# Reshaping a nanobody against CbpM

An aspartate on a short stretch of helix, with nonpolar side chains close by, marked this site on the chaperone modulatory protein CbpM from Gammaproteobacteria. The binder was a nanobody. All structures and binding effects here were computed, and none was tested experimentally.

Target sequence: MTEHYFKLSLTDICVAVRLPEAVFVELVQHDIVRPLGAEPAQWVFDTSMLAIAQRAARLHRDLELDWAAVAIVEKLIEQREQLQSENQLLRQQLDRFLDESRNF

Starting nanobody: QVQLQESGGGLVQAGGSLRLSCAASGNISGIVIIGWYRQAPGKEREFVAAISASGTTEYADSVKGRFTISRDNAKNTVYLQMNSLKPEDTAVYYCASIFDKYWGQGTQVTVSS

Predicted structure:
């Protein structure tokens, strides 16, 4: 099922992560998510930011990490995901090459 | 842990109207977007409309101006008002919690010409 794009307000994303708006502003201040808009009332979040915020809230609550530590973990997760995606692409290209050489 | 139950489907003449309801129950805290998808025979399921907790709405282009989604937070129910119905709107309509991927069982809407 293809996920549909949806614009979320600060109120919406705070409902999803079960945080007060004042606390959620700290996530933005720590660069965990970066919404569009100059002021909190104008902020717009997307589905990728919602996923990040939900994980960040779990790390903060369940592992008792402060927001600075959560920000470091989120950055490391992003880097790991990028490396995994690149590795998968390279393996796919290598598999095509090996399949072509076997046809000899 | 979330249950979505659709109602309000049926047979209607082209140009007519129907109102679908989606009642949510169970552990519904944290569910922010509820929407409607539809699937006609032999076609892929497609997005119809969605509404957020703050009341922000989105519609597929094919239904803009004809369908209206609304939400009653006291009843945990989302409504889809379908006006100016066309035969191509015939489908099984599913209610969904979009990010949590909970689905209802579907309700049949049939629009006769």
């Amino acid at each position: 099922m293809t996920e549909h794009y949806f614009k979320l307000s600060l109120t919406d994303i705070c409902v999803a992560v079960r945080l007060p708006e004042a606390v959620f502003v700290e996530l933005v201040q720590h660069d965990i998510v970066r919404p569009l808009g100059a002021e909190p009332a104008q902020w717009v979040f997307d589905t990728s930011m919602l996923a990040i915020a939900q994980r960040a809230a779990r790390l903060h609550r369940d592992l008792e990490l402060d927001w600075a530590a959560v920000a470091i973990v989120e950055k490391l997760i992003e880097q790991r995901e990028q490396l995994q995606s690149e590795n998968q692409l390279l393996r796919q290209q290598l598999d095509r090459f090996l399949d072509e050489s076997r046809n000899f | 842990q979330v249950q979505l139950q659709e109602s309000g489907g049926g047979l209607v003449q082209a140009g007519g109207s129907l109102r679908l309801s989606c009642a949510a129950s169970g552990n519904i805290s944290g569910i922010v977007i509820i929407g409607w998808y539809r699937q006609a025979p032999g076609k892929e399921r497609e997005f119809v409309a969605a509404i957020s907790a703050s009341g922000t709405t989105e519609y597929a282009d094919s239904v803009k101006g004809r369908f209206t989604i609304s939400r009653d937070n006291a009843k945990n129910t989302v409504y889809l008002q379908m006006n100016s119905l066309k035969p191509e709107d015939t489908a099984v309509y599913y209610c969904a919690s979009i990010f949590d991927k909970y689905w209802g069982q579907g309700t049949q809407v049939t629009v006769s010409s």

Residues are numbered sequentially along each chain, without an antibody numbering scheme. At the start, the binder's CDR2 loop hydrogen-bonded to that aspartate, target D12. CDR1 reached target F6, L8, A16 and R18, CDR3 met L8, T47 and L50, and the framework touched M1. Each mutant was compared with the parent sequence, meaning the best design up to that point.

## I33V+T57L

Against the target, I33V+T57L was predicted to perform on par with the parent sequence. In CDR1, the shorter V33 kept target F6 but lost L8, while CDR2 position 57 made no lasting contact either way. Neither mutation was kept.

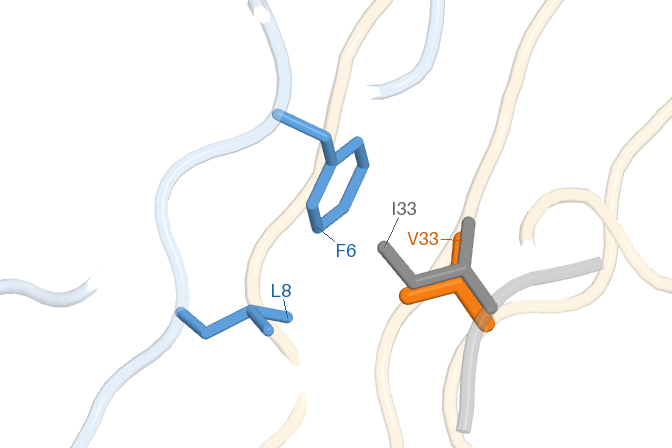
I33V near target F6 and L8, with the old side chain gray, the new one orange and target residues blue. Throughout, dashed lines are the polar contacts of just the one model drawn; the text counts only contacts that most of the models share.

## S52L+A53E

For S52L+A53E, the computed outcome was negative for binding. In CDR2, the S52 side chain and A53 backbone had hydrogen-bonded to target D12, and the mutant could not be placed reliably. Leucine lacks serine's hydroxyl, and glutamate may have been repelled by the aspartate.

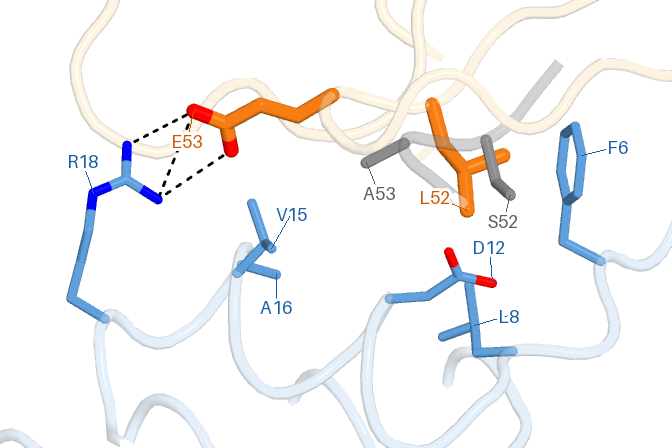
S52L+A53E near target D12, V15 and A16.

## T56I

The predicted affinity conferred by T56I exceeded that of the parent sequence. Threonine at this CDR2 position had only grazed the target, whereas isoleucine packed along its K7, L8 and S9. The larger nonpolar side chain probably covered this loop better, outweighing a lost contact between binder A53 and target V15. T56I was carried forward.

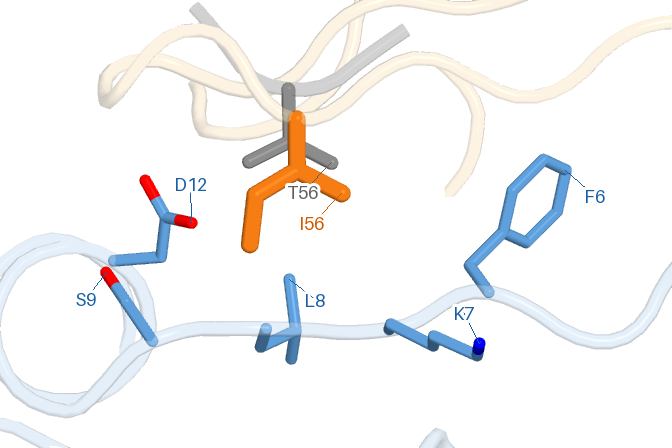
T56I beside target K7, L8 and S9.

## E58T

Put simply, E58T was expected to make the binder stick less tightly. E58 in CDR2 had rested against target H4 and F6, but threonine reached only F6. Glutamate's length may therefore have mattered, and it stayed.

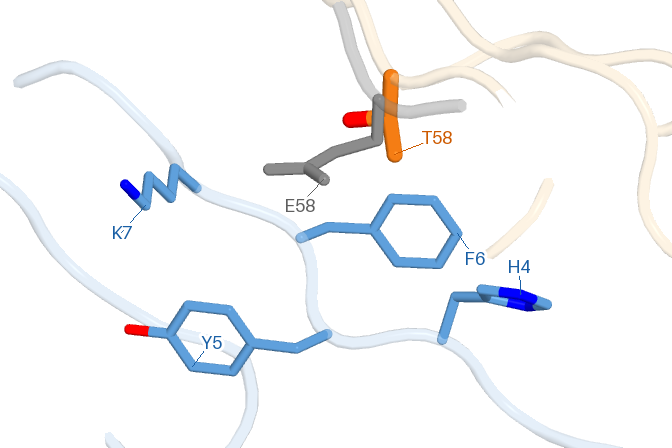
E58T near target H4 and F6.

## I56L+E58L

I56L+E58L left the modeled hold on the target looser. L56 retained only target L8, and L58 traded H4 for T2 while keeping F6. The binder shifted, gaining CDR2 contacts with target F6 and T11 but losing those of framework residues Y37 and F47. Staying nonpolar at 56 was apparently not enough, although either mutation could have caused the shift.

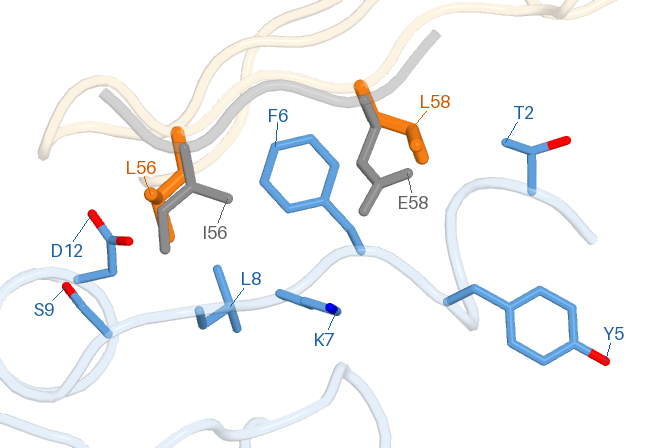
I56L+E58L near target T2, F6 and L8.

## S52D+F99N

S52D+F99N was predicted to perform far worse than the parent sequence, and no convincing complex emerged. Aspartate put a negative charge where serine had hydrogen-bonded to target D12. In CDR3, asparagine replaced a ring that had packed against target F6, L8, T47 and L50. Either mismatch could have been responsible.

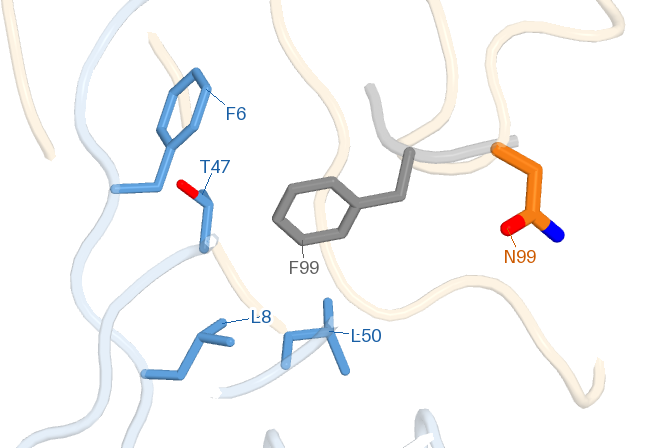
F99N, overlaid on the earlier design's pose, near target F6, L8, T47 and L50.

## A53H+S54W+I98M

The computed outcome of A53H+S54W+I98M was strongly negative for binding. The mutant had no dependable placement. Binder S54 had hydrogen-bonded to target S9 and D12, a role that bulky tryptophan probably could not fill. However, A53 had also bonded to target D12, and I98 in CDR3 had touched F6, so the cause remained open.

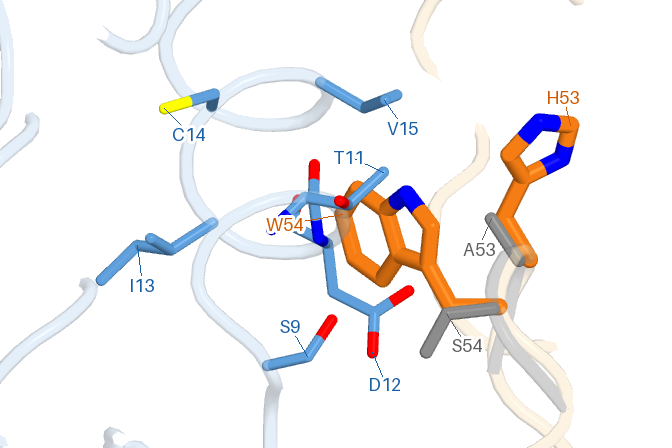
S54W+A53H, overlaid on the earlier design's pose, near target S9, T11, D12 and V15.

## G30R+V32A+I56T

The predicted affinity of G30R+V32A+I56T trailed that of the parent sequence. In CDR1, R30 brought a positive charge near target R18, where glycine had hardly made contact, and A32 kept target A16 but lost D12. Restoring T56 gave up the packing along the target loop, though binder A53 regained V15. All three mutations plausibly contributed.

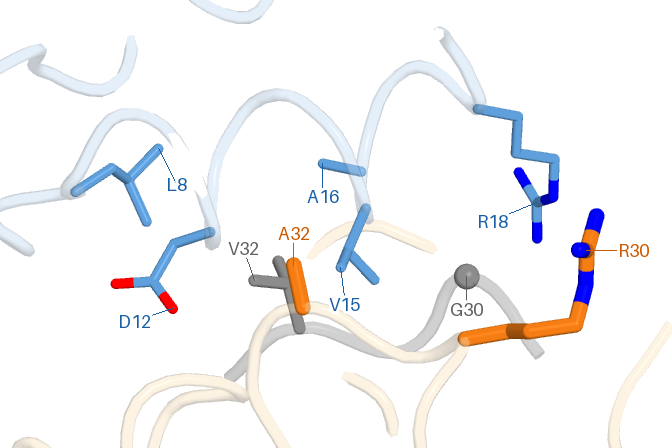
V32A+G30R near target D12, A16 and R18.

## S52N+I56W+F99H

S52N+I56W+F99H was expected to make the binder stick far less tightly. It altered the serine bonded to target D12, the isoleucine along K7 to S9, and the ring against F6, L8, T47 and L50. Crowding in CDR2 or added polarity in CDR3 might explain this, but the modeled complex was too uncertain to tell.

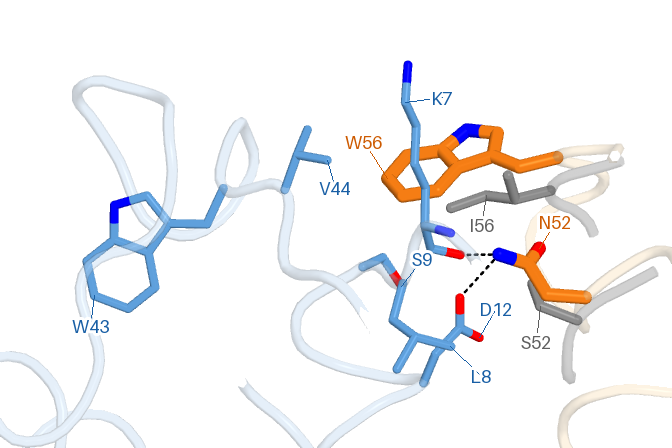
I56W+S52N near target K7, L8, S9 and D12.

## I33Y+A50V+E58N

I33Y+A50V+E58N loosened the predicted hold on the target. Y33 gained a hydrogen bond to the backbone of target K7 but lost L8. V50 in CDR2 kept target F6, while N58 gave up H4 and F6 and merely brushed Y5. Framework contacts with target M1 and F6 also disappeared, so the new bond apparently did not repay the lost packing.

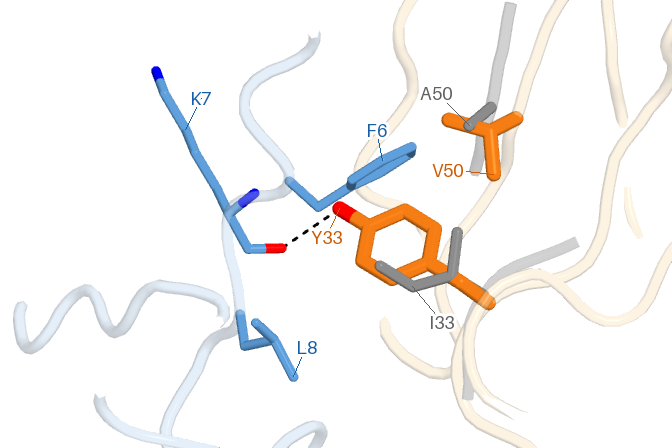
I33Y+A50V near target F6, K7 and L8.

## I56N+F99L

Against the target, I56N+F99L performed worse than the parent sequence in the prediction. N56 exchanged its packing for a hydrogen bond to the backbone of target K7, and L99 retained only L50. The binder shifted, with I98 leaving target F6 and F47 moving from H4 and F6 to M1. Again, a hydrogen bond seemed poor compensation for lost packing.

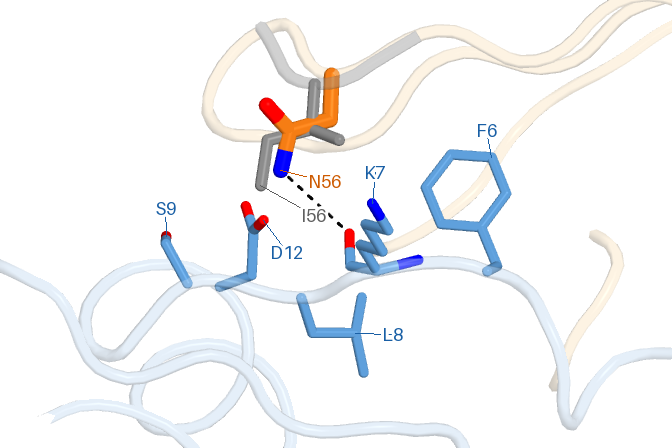
I56N beside target K7, L8 and S9.

## I56V

For I56V alone, the computed outcome was sharply negative for binding. Valine is just one carbon smaller, yet it only skimmed target K7 and D12. Binder Y37 lost target M1 and F99 lost F6, although A53 regained V15. Isoleucine's reach seemed important, but the contacts did not fully explain so large a drop.

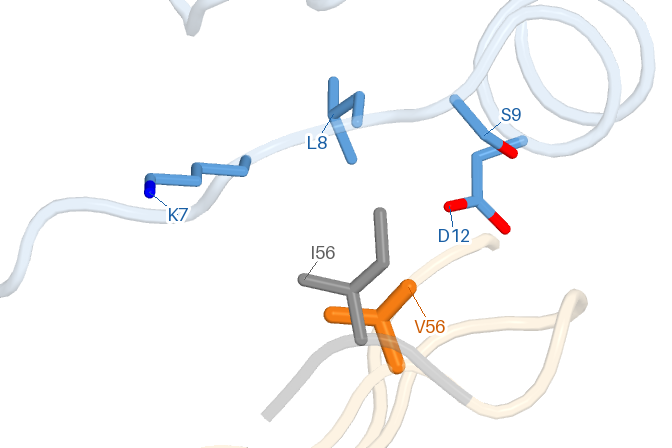
I56V near target K7, L8, S9 and D12.

## A53W+F99L

The predicted affinity of A53W+F99L exceeded that of the parent sequence. W53 preserved the backbone hydrogen bond to target D12 and added packing on V15. In CDR1, I28 gained target V15 and S29 gained A16. L99 again touched only target L50, which suggested that tryptophan supplied the benefit, though it was never tried alone. Both mutations were carried forward.

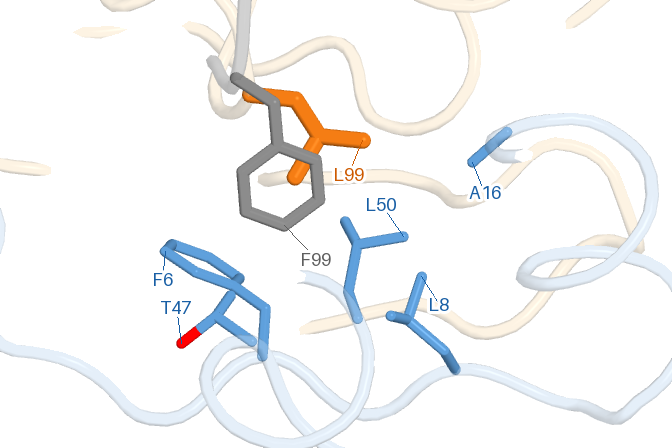
F99L near target F6, L8, T47 and L50.

## S29I+I33L+L99F

Put simply, S29I+I33L+L99F was expected to make the binder stick more tightly. S29 had touched only target A16, whereas isoleucine also reached L50 and Q54, and neighboring I28 gained A16. L33 kept target F6 and L8, and the restored F99 packed on L50 and A51. Broader coverage of the helical surface probably helped, though no mutation could be credited individually. This became the parent sequence.

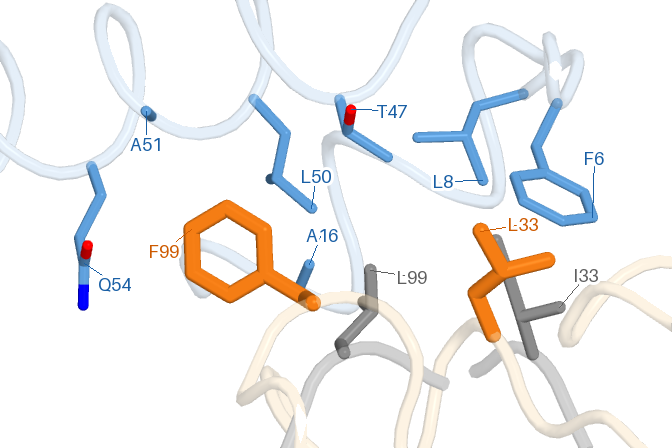
L99F+I33L near target F6, L8, L50 and A51.

## S52D+S54N+I56V

S52D+S54N+I56V left the predicted hold far looser, with no trustworthy binding arrangement. It replaced both serines that had hydrogen-bonded to target D12 and probably introduced charge repulsion there. It also repeated I56V, already costly by itself, so the serine mutations could not be judged separately.

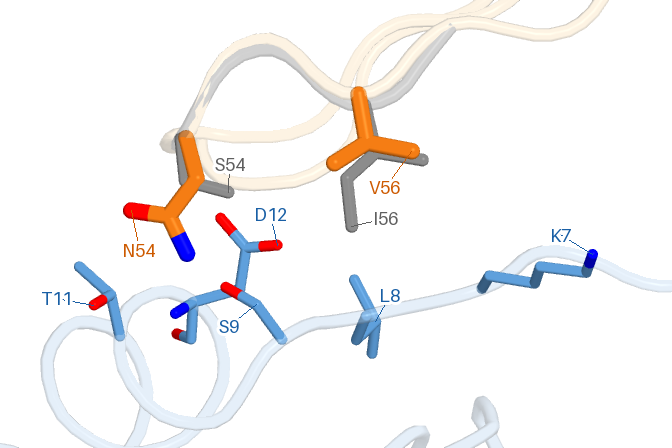
I56V+S54N, overlaid on the earlier design's pose, near target K7, L8, S9, T11 and D12.

## V32K+I98T

V32K+I98T was predicted to perform far worse than the parent sequence, and its position on the target was unresolved. V32 had packed against target D12 and A16, and I98 against F6. Lysine might seem a natural partner for aspartate, but it may have been too long here, while threonine offered less nonpolar surface.

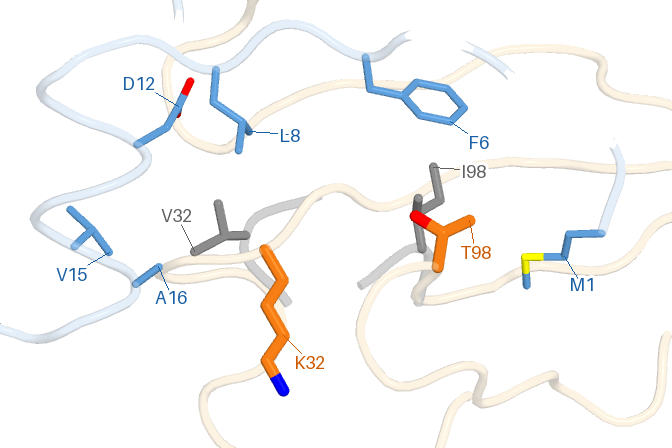
V32K+I98T, overlaid on the earlier design's pose, near target F6, D12 and A16.

## What this target wants from a binder

The best design carried S29I+I33L+A53W+T56I, with F99 restored. Its interface was modeled with confidence, and it was predicted to bind far better than the starting nanobody.

Final nanobody: QVQLQESGGGLVQAGGSLRLSCAASGNIIGIVLIGWYRQAPGKEREFVAAISWSGITEYADSVKGRFTISRDNAKNTVYLQMNSLKPEDTAVYYCASIFDKYWGQGTQVTVSS

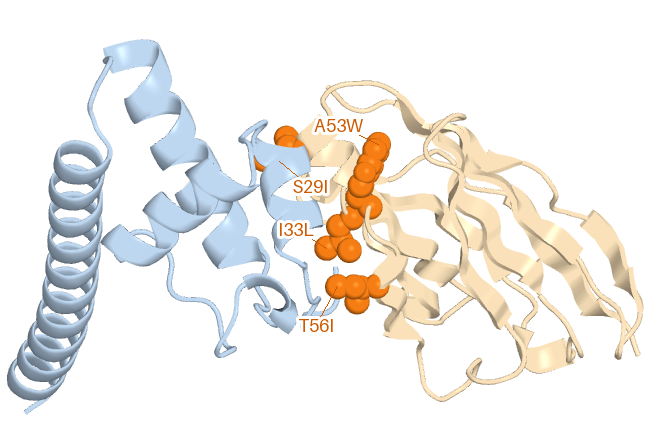
The whole final complex, with the target pale blue, the binder pale orange and side chains that differ from the start as orange spheres.

The predictions favored small hydrogen-bonding side chains at target D12, supplied by binder S52 and S54 and supported by the backbone at 53. Every mutant that replaced either serine fared worse, though always alongside other mutations. Next to them, isoleucine at 56 suited the target's K7 to S9 loop, the clearest preference shown by single mutations.

Around this polar center, the models favored nonpolar coverage. Binder W53 and I28 met target V15, while I29, V32 and F99 covered the surface around A16, L50 and A51. Target F6 was surrounded by binder L33, F47, A50 and I98. At the edges, binder N27 hydrogen-bonded to target R18, and Y37 and W103 rested on M1. Glutamate remained the preferred residue among those tried at binder position 58.

The predictions argued against shortening I56 or E58 and, less directly, against placing like charges near target D12 or R18, crowding the serines, or trading nonpolar packing for polar side chains.